Minibinder variants against a gammaproteobacterial formyltransferase family protein

An isoleucine on a strand of the target lay at the heart of this site, approached by both a strand and a helix of the 86-residue binder. The target was a formyltransferase family protein from Gammaproteobacteria, possibly a single domain of it. Every structure and every effect on binding described here was computed, not measured.

Target sequence: STELTAPGYRSQVAIMVSKADHCLNDLLYRQRIGQLPMDVVAVISNHPDLEPLARWHGIPYHPFPLDPNDKPAQEARVWQVLEESGAELVILARYMQVLSPELCRRLDGWAINIHHSLLPGFKGAKPYH

Starting binder: QIGVTIPPEVRSSEDLADFPWDSPYGRRLRRALRLSFRIFSLFNDDDDDEDEEDEILERFLSSGSPFDPVYDPEPGIFSLEFSSPQ

Backbone model:
């Protein structure tokens, strides 16, 4: 059988955030109290702001401030953390940067994007032109 | 909305019906979808039943049911989002 249906399976997850703390805080709390079948193995951010929150939960924090002139180098460092941490899934929790097409392609099938308009029946999923 | 990223060339339910769900990529995608359903439920103050989530996902995978491919211009991705029956 697959691990998808196994009771107690916990995905190894990295979380990518920017400065907004609400989504990260909720995910880390829910993981800690056992409401999410995941283990957070790394937090990655383009800002240093949320290190205390990750540290409180005992989770490694990886700040990669942007160099607007070398986005591929920043994304290569993100990818390196994903490999070194053993993450098998990535949560984009209000990560406020447009990912390069290359990183998007590498994350296909294992990145979960949390949109800030997360409400049931939300009609603001805009038609795409 | 919450969703899992997909390649641009896999945009319809017919493509996903032929998708090799038992491959390593397919198994990871199924895990990502299950986790996304759980997060969606919790963020909407719904204390969902794990059996209900498994039933929803199993129907989705077994029927080859359509999803709504959704483009989010920030961060610039396509996602598979669970289609509500209503």
């Amino acid at each position: 059988s697959t691990e998808l249906t196994a009771p107690g399976y916990r995905s190894q997850v990295a979380i990518m955030v920017s400065k907004a703390d609400h989504c990260l805080n909720d995910l880390l709390y829910r993981q800690r109290i056992g409401q999410l079948p995941m283990d957070v193995v790394a937090v990655i951010s383009n800002h240093p702001d949320l290190e205390p929150l990750a540290r409180w939960h005992g989770i490694p924090y990886h700040p990669f401030p942007l160099d607007p002139n070398d986005k591929p180098a920043q994304e290569a460092r993100v990818w390196q953390v994903l490999e070194e941490s053993g993450a098998e899934l990535v949560i984009l929790a209000r990560y406020m940067q447009v990912l390069s097409p290359e990183l998007c392609r590498r994350l296909d099938g294992w990145a979960i994007n949390i949109h800030h308009s997360l409400l049931p029946g939300f009609k603001g999923a805009k038609p795409y032109h | 909305q919450i969703g899992v990223t997909i390649p641009p060339e896999v945009r319809s339910s017919e493509d996903l019906a032929d998708f090799p769900w038992d491959s390593p990529y397919g198994r990871r995608l199924r895990r990502a979808l299950r986790l996304s359903f759980r997060i969606f439920s919790l963020f909407n103050d719904d204390d969902d039943d794990e059996d209900e989530e498994d039933e929803i996902l199993e129907r989705f995978l077994s029927s080859g049911s359509p999803f709504d491919p959704v483009y989010d211009p920030e961060p610039g991705i396509f996602s598979l989002e669970f289609s509500s029956p209503q």

At the start, the binder's first strand paired with the target's backbone from Gly109 to His115, while its second helix lay across the target's Ile112, Leu89 and Leu36. Each variant was compared with the parent, the best design so far.

The first variant was L57Y/V70I. Binder Leu57 had rested on target Leu4, and Val70 had no lasting contact. Predicted affinity fell. No reliable pose emerged, so the contacts could not explain the loss.

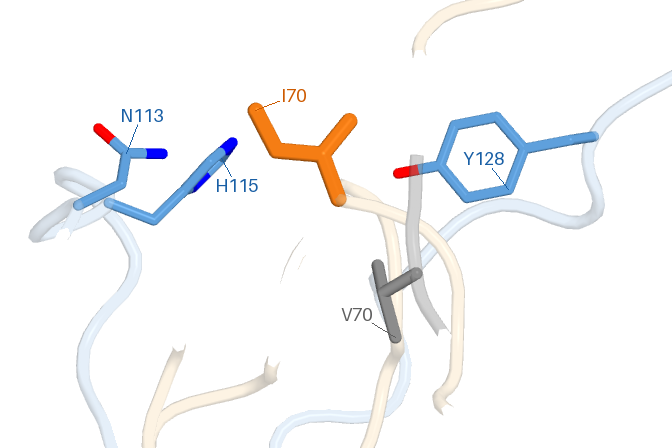
V70I laid onto the parent's pose near target Asn113, His115 and Tyr128, with the old side chain gray, the new one orange and target residues blue. Throughout, dashed lines are the polar contacts of just the one model drawn; only those that persist from model to model count as bonds in the text.

In T5F/E74K, binder Thr5 had hydrogen-bonded to the target backbone at Leu107, Gly109 and Ala111, and Glu74 had grazed target Met96. Modelled binding moved upward, and this became the parent. Phe5 kept the strand pairing and packed against target Leu92, Leu99, Leu107, Asp108 and Ala111, while Lys74 settled on target Met96. Burying a ring among leucines plausibly helped, though neither mutation was tested alone.

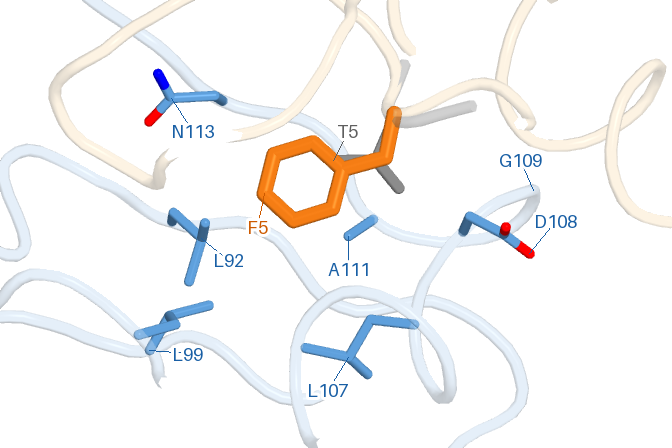
T5F among target Leu92, Leu99, Leu107, Asp108 and Ala111.

Q1R/G3S/R27N/R38K changed binder Gln1 and Gly3, backbone partners of target His115 and Asn113, along with Arg27, which had no stable contact, and Arg38, which brushed target Gln35 to Pro37. In silico, affinity declined. The pairing survived, Arg1 and Ser3 added contacts with target His115, and Lys38 lay on target Pro37, leaving no evident cause.

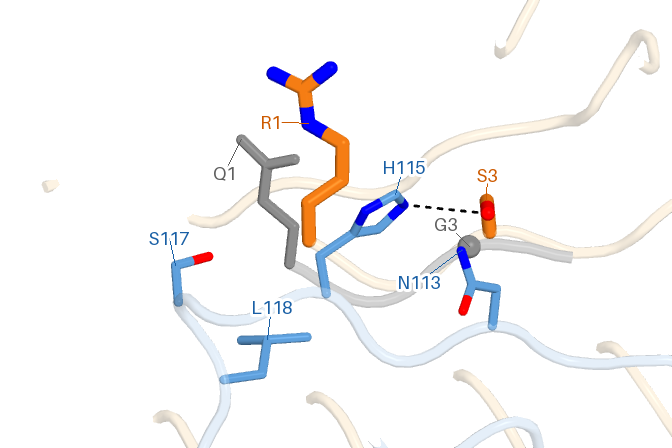
Q1R and G3S beside target Asn113, His115 and Leu118.

Next came I2N/Y25F/F43M/D54S. Binder Ile2 had lain on target Ile112 and Ile114, Tyr25 had hydrogen-bonded to target Asp108 and Gly109, Phe43 had met target Asp26, and Asp54 had skimmed target Ser1. Affinity was expected to drop sharply. The pose was uncertain, but a polar group against isoleucines and the missing tyrosine hydroxyl were both plausible costs.

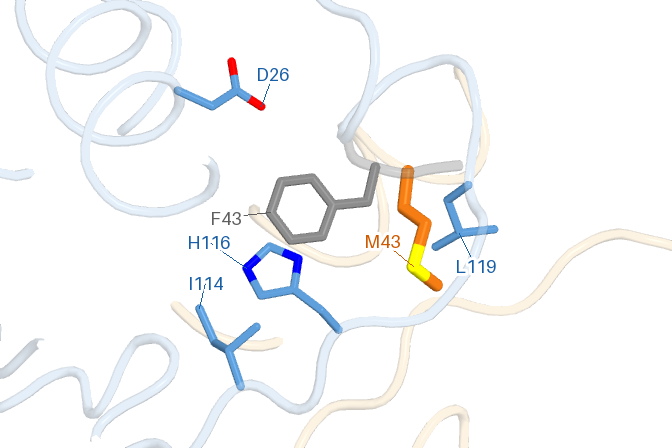
F43M near target Asp26, Ile114 and His116.

Q1L/V4I/L42S/E52A replaced binder Gln1, paired with target His115, and Leu42, seated on target Arg30, Gln35 and Leu36. Val4 and Glu52 had made only glancing contacts. The prediction flagged a large affinity loss. Without a trustworthy pose, no single mutation could be blamed.

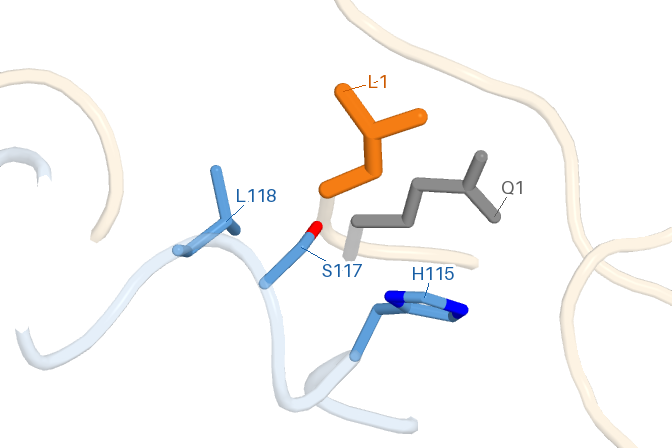
Q1L near target His115, Ser117 and Leu118.

In G3S/P75R, binder Gly3 had paired with target Asn113, and the loop residue Pro75 had lightly touched target Val98, Leu99, Cys104 and Asn113. Per the model, binding rose, and both mutations were carried forward. Ser3 kept the pairing, and Arg75 packed on target Cys104. The arginine's longer reach may have helped, since G3S had also appeared in a weaker variant.

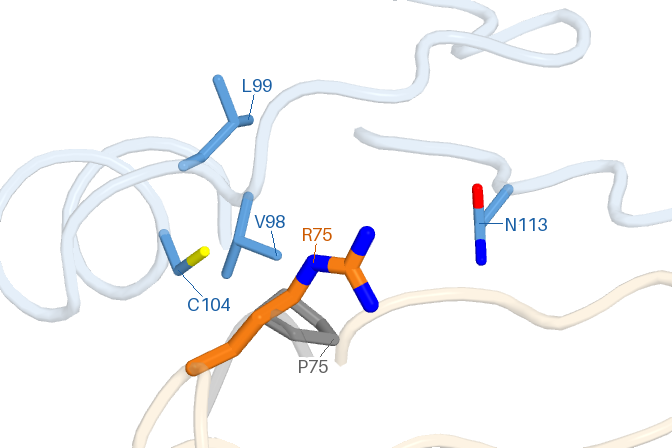
P75R near target Val98, Leu99, Cys104 and Asn113, with the old binder laid onto the new pose.

F5Y/I6E altered binder Phe5, by now enclosed by target Leu92, Cys104, Leu107, Asp108 and Ala111, and Ile6, which grazed target Asp108 and Gly109. Computed affinity fell far below the parent's. The binder shifted, its strand pairing was lost, Tyr5 merely brushed target Asp108, and Glu6 found no partner. The pocket may have rejected a hydroxyl, or the aspartate may have repelled the glutamate.

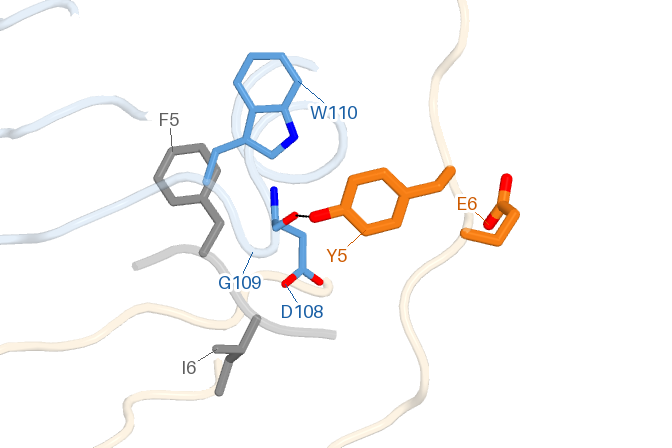
F5Y and I6E near target Asp108, Gly109 and Trp110, with the old binder laid onto the new pose.

A32G/L42K changed binder Ala32, in light contact with target Leu89, Gly109, Trp110 and Ile112, and Leu42, on target Arg30, Gln35 and Leu36. Affinity was predicted to decrease greatly. Gly32 touched less, Lys42 missed target Leu36, and binder Leu29 left target Gly109. Glycine tends to loosen helices, which may have unsettled this one.

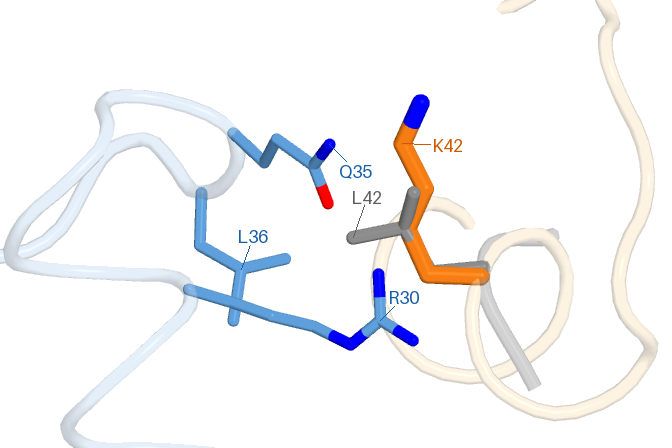
L42K beside target Arg30, Gln35 and Leu36.

In S36E/I77F, binder Ser36 had just reached target Ile112, and Ile77 had rested on target Cys104. The model flagged a severe loss of affinity and gave no dependable pose. A carboxylate would suit the isoleucine's surface poorly, although the bulkier Phe77 could also have interfered.

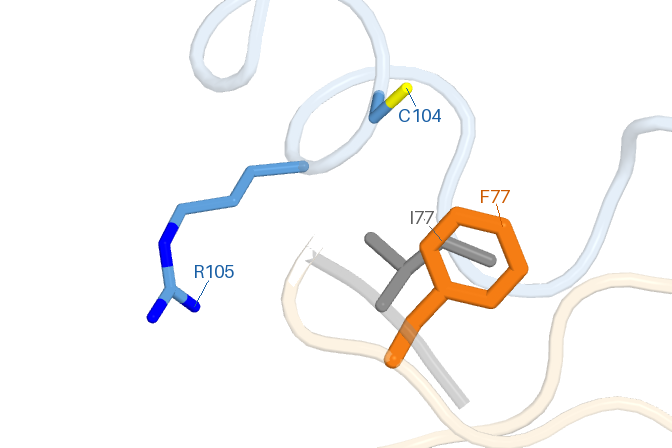
I77F near target Cys104 and Arg105.

L42R/E58A again replaced binder Leu42 on target Arg30, Gln35 and Leu36, together with Glu58, which had no regular partner. Modelled binding moved neither up nor down, and the parent stayed. Arg42 sat near the like charge of target Arg30, which gained hydrogen bonds to the binder backbone at Arg38 and Ile39, perhaps in compensation. Leucine was evidently not essential here.

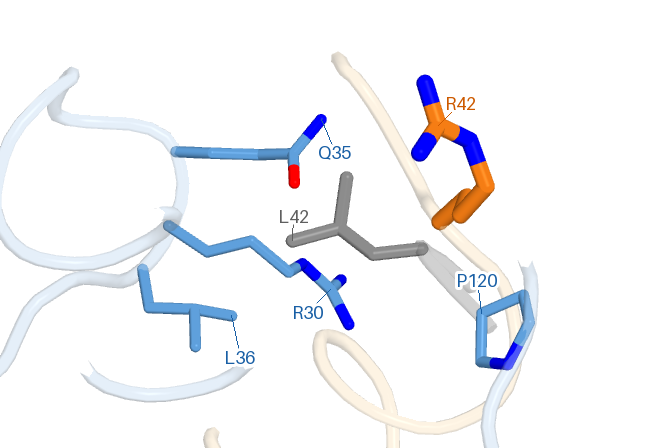
L42R beside target Arg30, Gln35 and Leu36.

F5I/R28Y/L35I/Q86L replaced the pocketed binder Phe5, Arg28 on target Leu89 and Trp110, Leu35 on target Pro37, Met38, Leu89 and Ile112, and the unengaged Gln86. In silico, affinity declined steeply. No convincing pose remained. Isoleucine might underfill the pocket and is less suited to a helix than leucine, but the effects could not be separated.

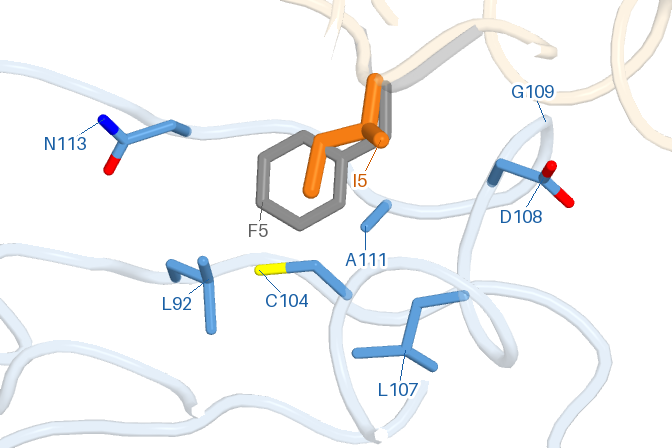
F5I near target Leu92, Cys104, Leu107 and Ala111.

In I2V/S36A, binder Ile2 had been skimming target Ile112, Asn113 and Ile114, and Ser36 target Ile112. Affinity was expected to increase, making this the new parent. Val2 kept the same light contacts, while Ala36 packed on target Ile112. A helix-favoring methyl group probably suited that nonpolar surface better than a hydroxyl, though valine may have contributed.

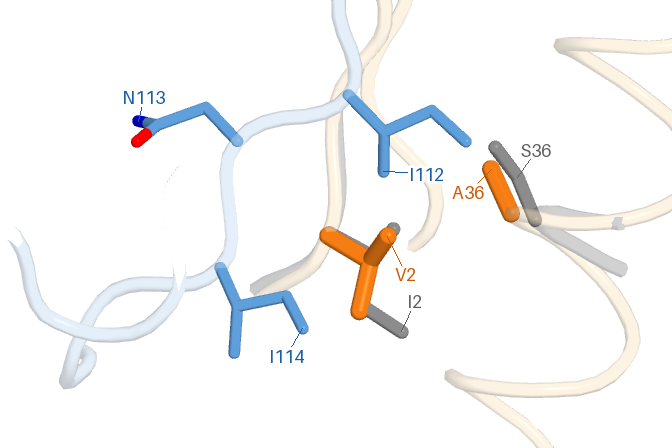
I2V and S36A beside target Ile112, Asn113 and Ile114.

I6T/R28F changed binder Ile6, near target Asp108 and Gly109, and Arg28, which lay on target Leu89 and Trp110 and hydrogen-bonded to the backbone of target Glu88. The prediction signalled a large affinity loss. Phe28 lay on target Leu4 instead, and Thr6 only grazed target Asp108. A ring probably could not reproduce arginine's combination of flexible stem and polar tip, though I6T might have shared the cost.

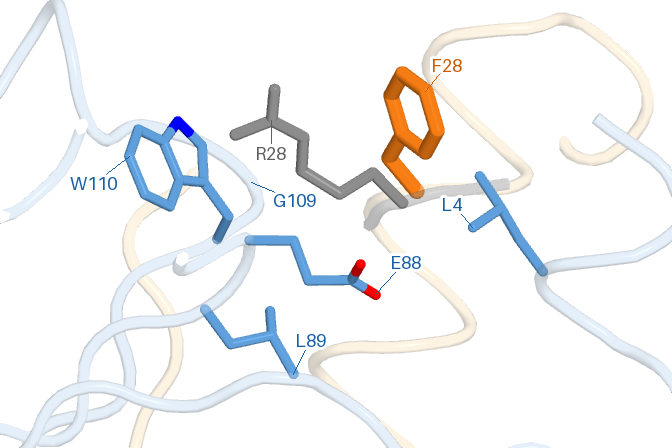
R28F among target Leu4, Glu88, Leu89 and Trp110.

A32L/R75P enlarged binder Ala32, close to target Leu89 and Ile112, and removed Arg75 from target Cys104. Per the model, binding moved far downward. Leu32 packed against target Leu89 and Gly109 through Ile112, but the pose shifted, Phe5 lost part of its seating, and Pro75 made no lasting contact. Leucine may have wedged the helix away, compounding the loss of the arginine.

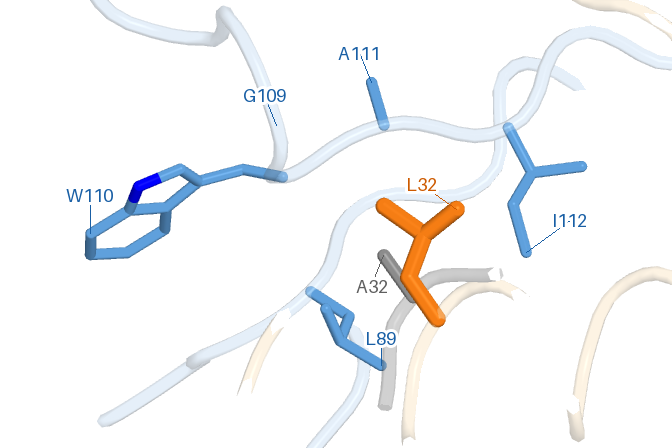
A32L against target Leu89, Gly109, Trp110, Ala111 and Ile112.

D46S/L61M changed a binder loop residue and a residue in its third helix, neither in consistent contact with the target. Computed affinity was on par with the parent, which was retained. The replacements also stayed clear, which probably explained the tie.

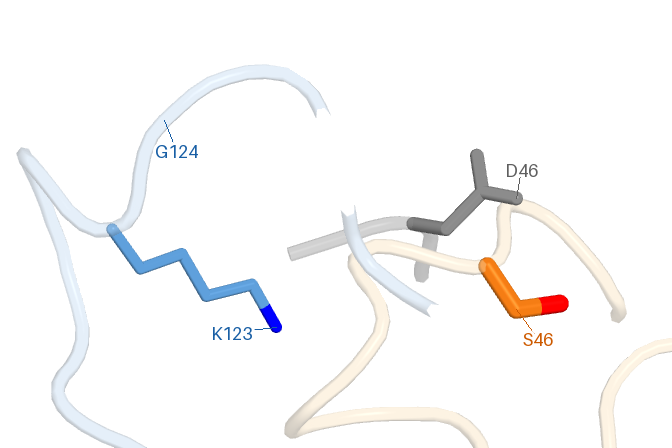
D46S near target Lys123 and Gly124.

In R31P/P85S, binder Arg31 had packed on and hydrogen-bonded to target Tyr9 and formed a salt bridge with target Glu88, while Pro85 had no steady partner. Affinity was predicted to decrease. Pro31 met only target Leu4, and Ser85 remained free. The lost polar contacts and a proline within the helix were the likely causes.

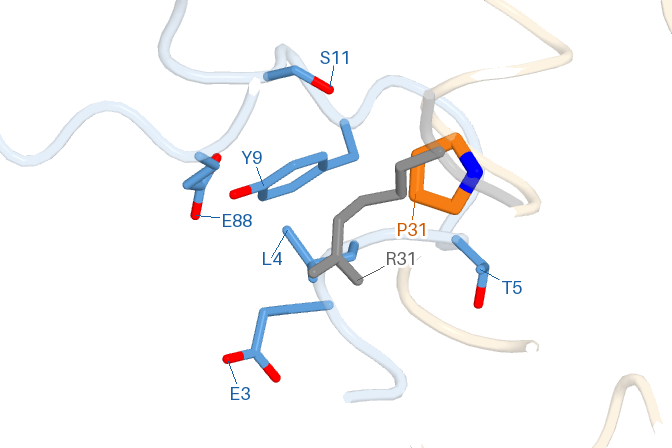
R31P near target Leu4, Tyr9 and Glu88.

E50D/E53L/E81V/S83R changed binder positions with no persistent target contact. The model flagged an affinity gain, and the variant became the parent. Among the new residues only Leu53 reached the target, grazing Tyr128, while binder Arg34 now packed on target Pro37. These contacts did little to explain the gain.

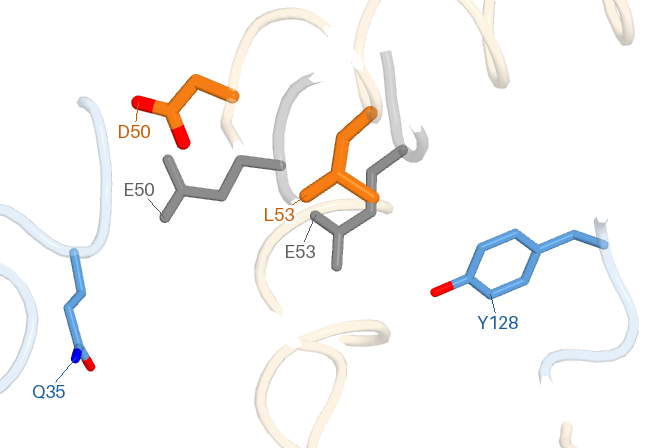
E50D and E53L near target Gln35 and Tyr128.

That variant was the best overall, with a confidently modelled interface and predicted binding far better than the starting design's. It carried I2V/G3S/T5F/S36A/E50D/E53L/E74K/P75R/E81V/S83R.

Final binder: QVSVFIPPEVRSSEDLADFPWDSPYGRRLRRALRLAFRIFSLFNDDDDDDDELDEILERFLSSGSPFDPVYDPKRGIFSLVFRSPQ

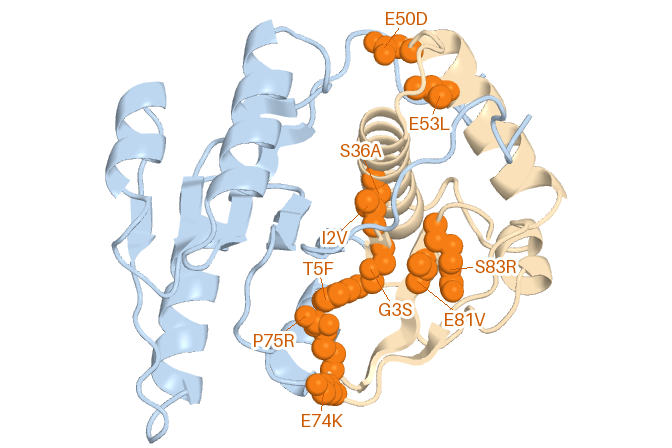
The whole final complex, with the target pale blue, the binder pale orange and side chains that differ from the start as orange spheres.

The predictions favored a binder strand paired with the target from Gly109 to His115, with a small nonpolar residue at binder position 2 and phenylalanine at position 5 in the pocket by target Leu92, Cys104 and Leu107. On the helix, they favored alanine at binder positions 32 and 36 facing target Ile112, nonpolar Leu35 and Ile39 alongside, Tyr25 hydrogen-bonding to target Asp108, and arginines at 28 and 31 toward target Trp110, Glu88 and Tyr9. Binder Arg75 and Ile77 covered target Cys104. The final model also placed binder Asp46 to Asp48 against target Lys126 and binder aromatics on target Tyr128, although no variant established their worth. Because mutations always came in groups, the cautions were also inferences: the predictions argued against polar or charged groups facing target Ile112, tyrosine or isoleucine at binder position 5, rings at 28, proline at 31, and glycine or leucine at 32.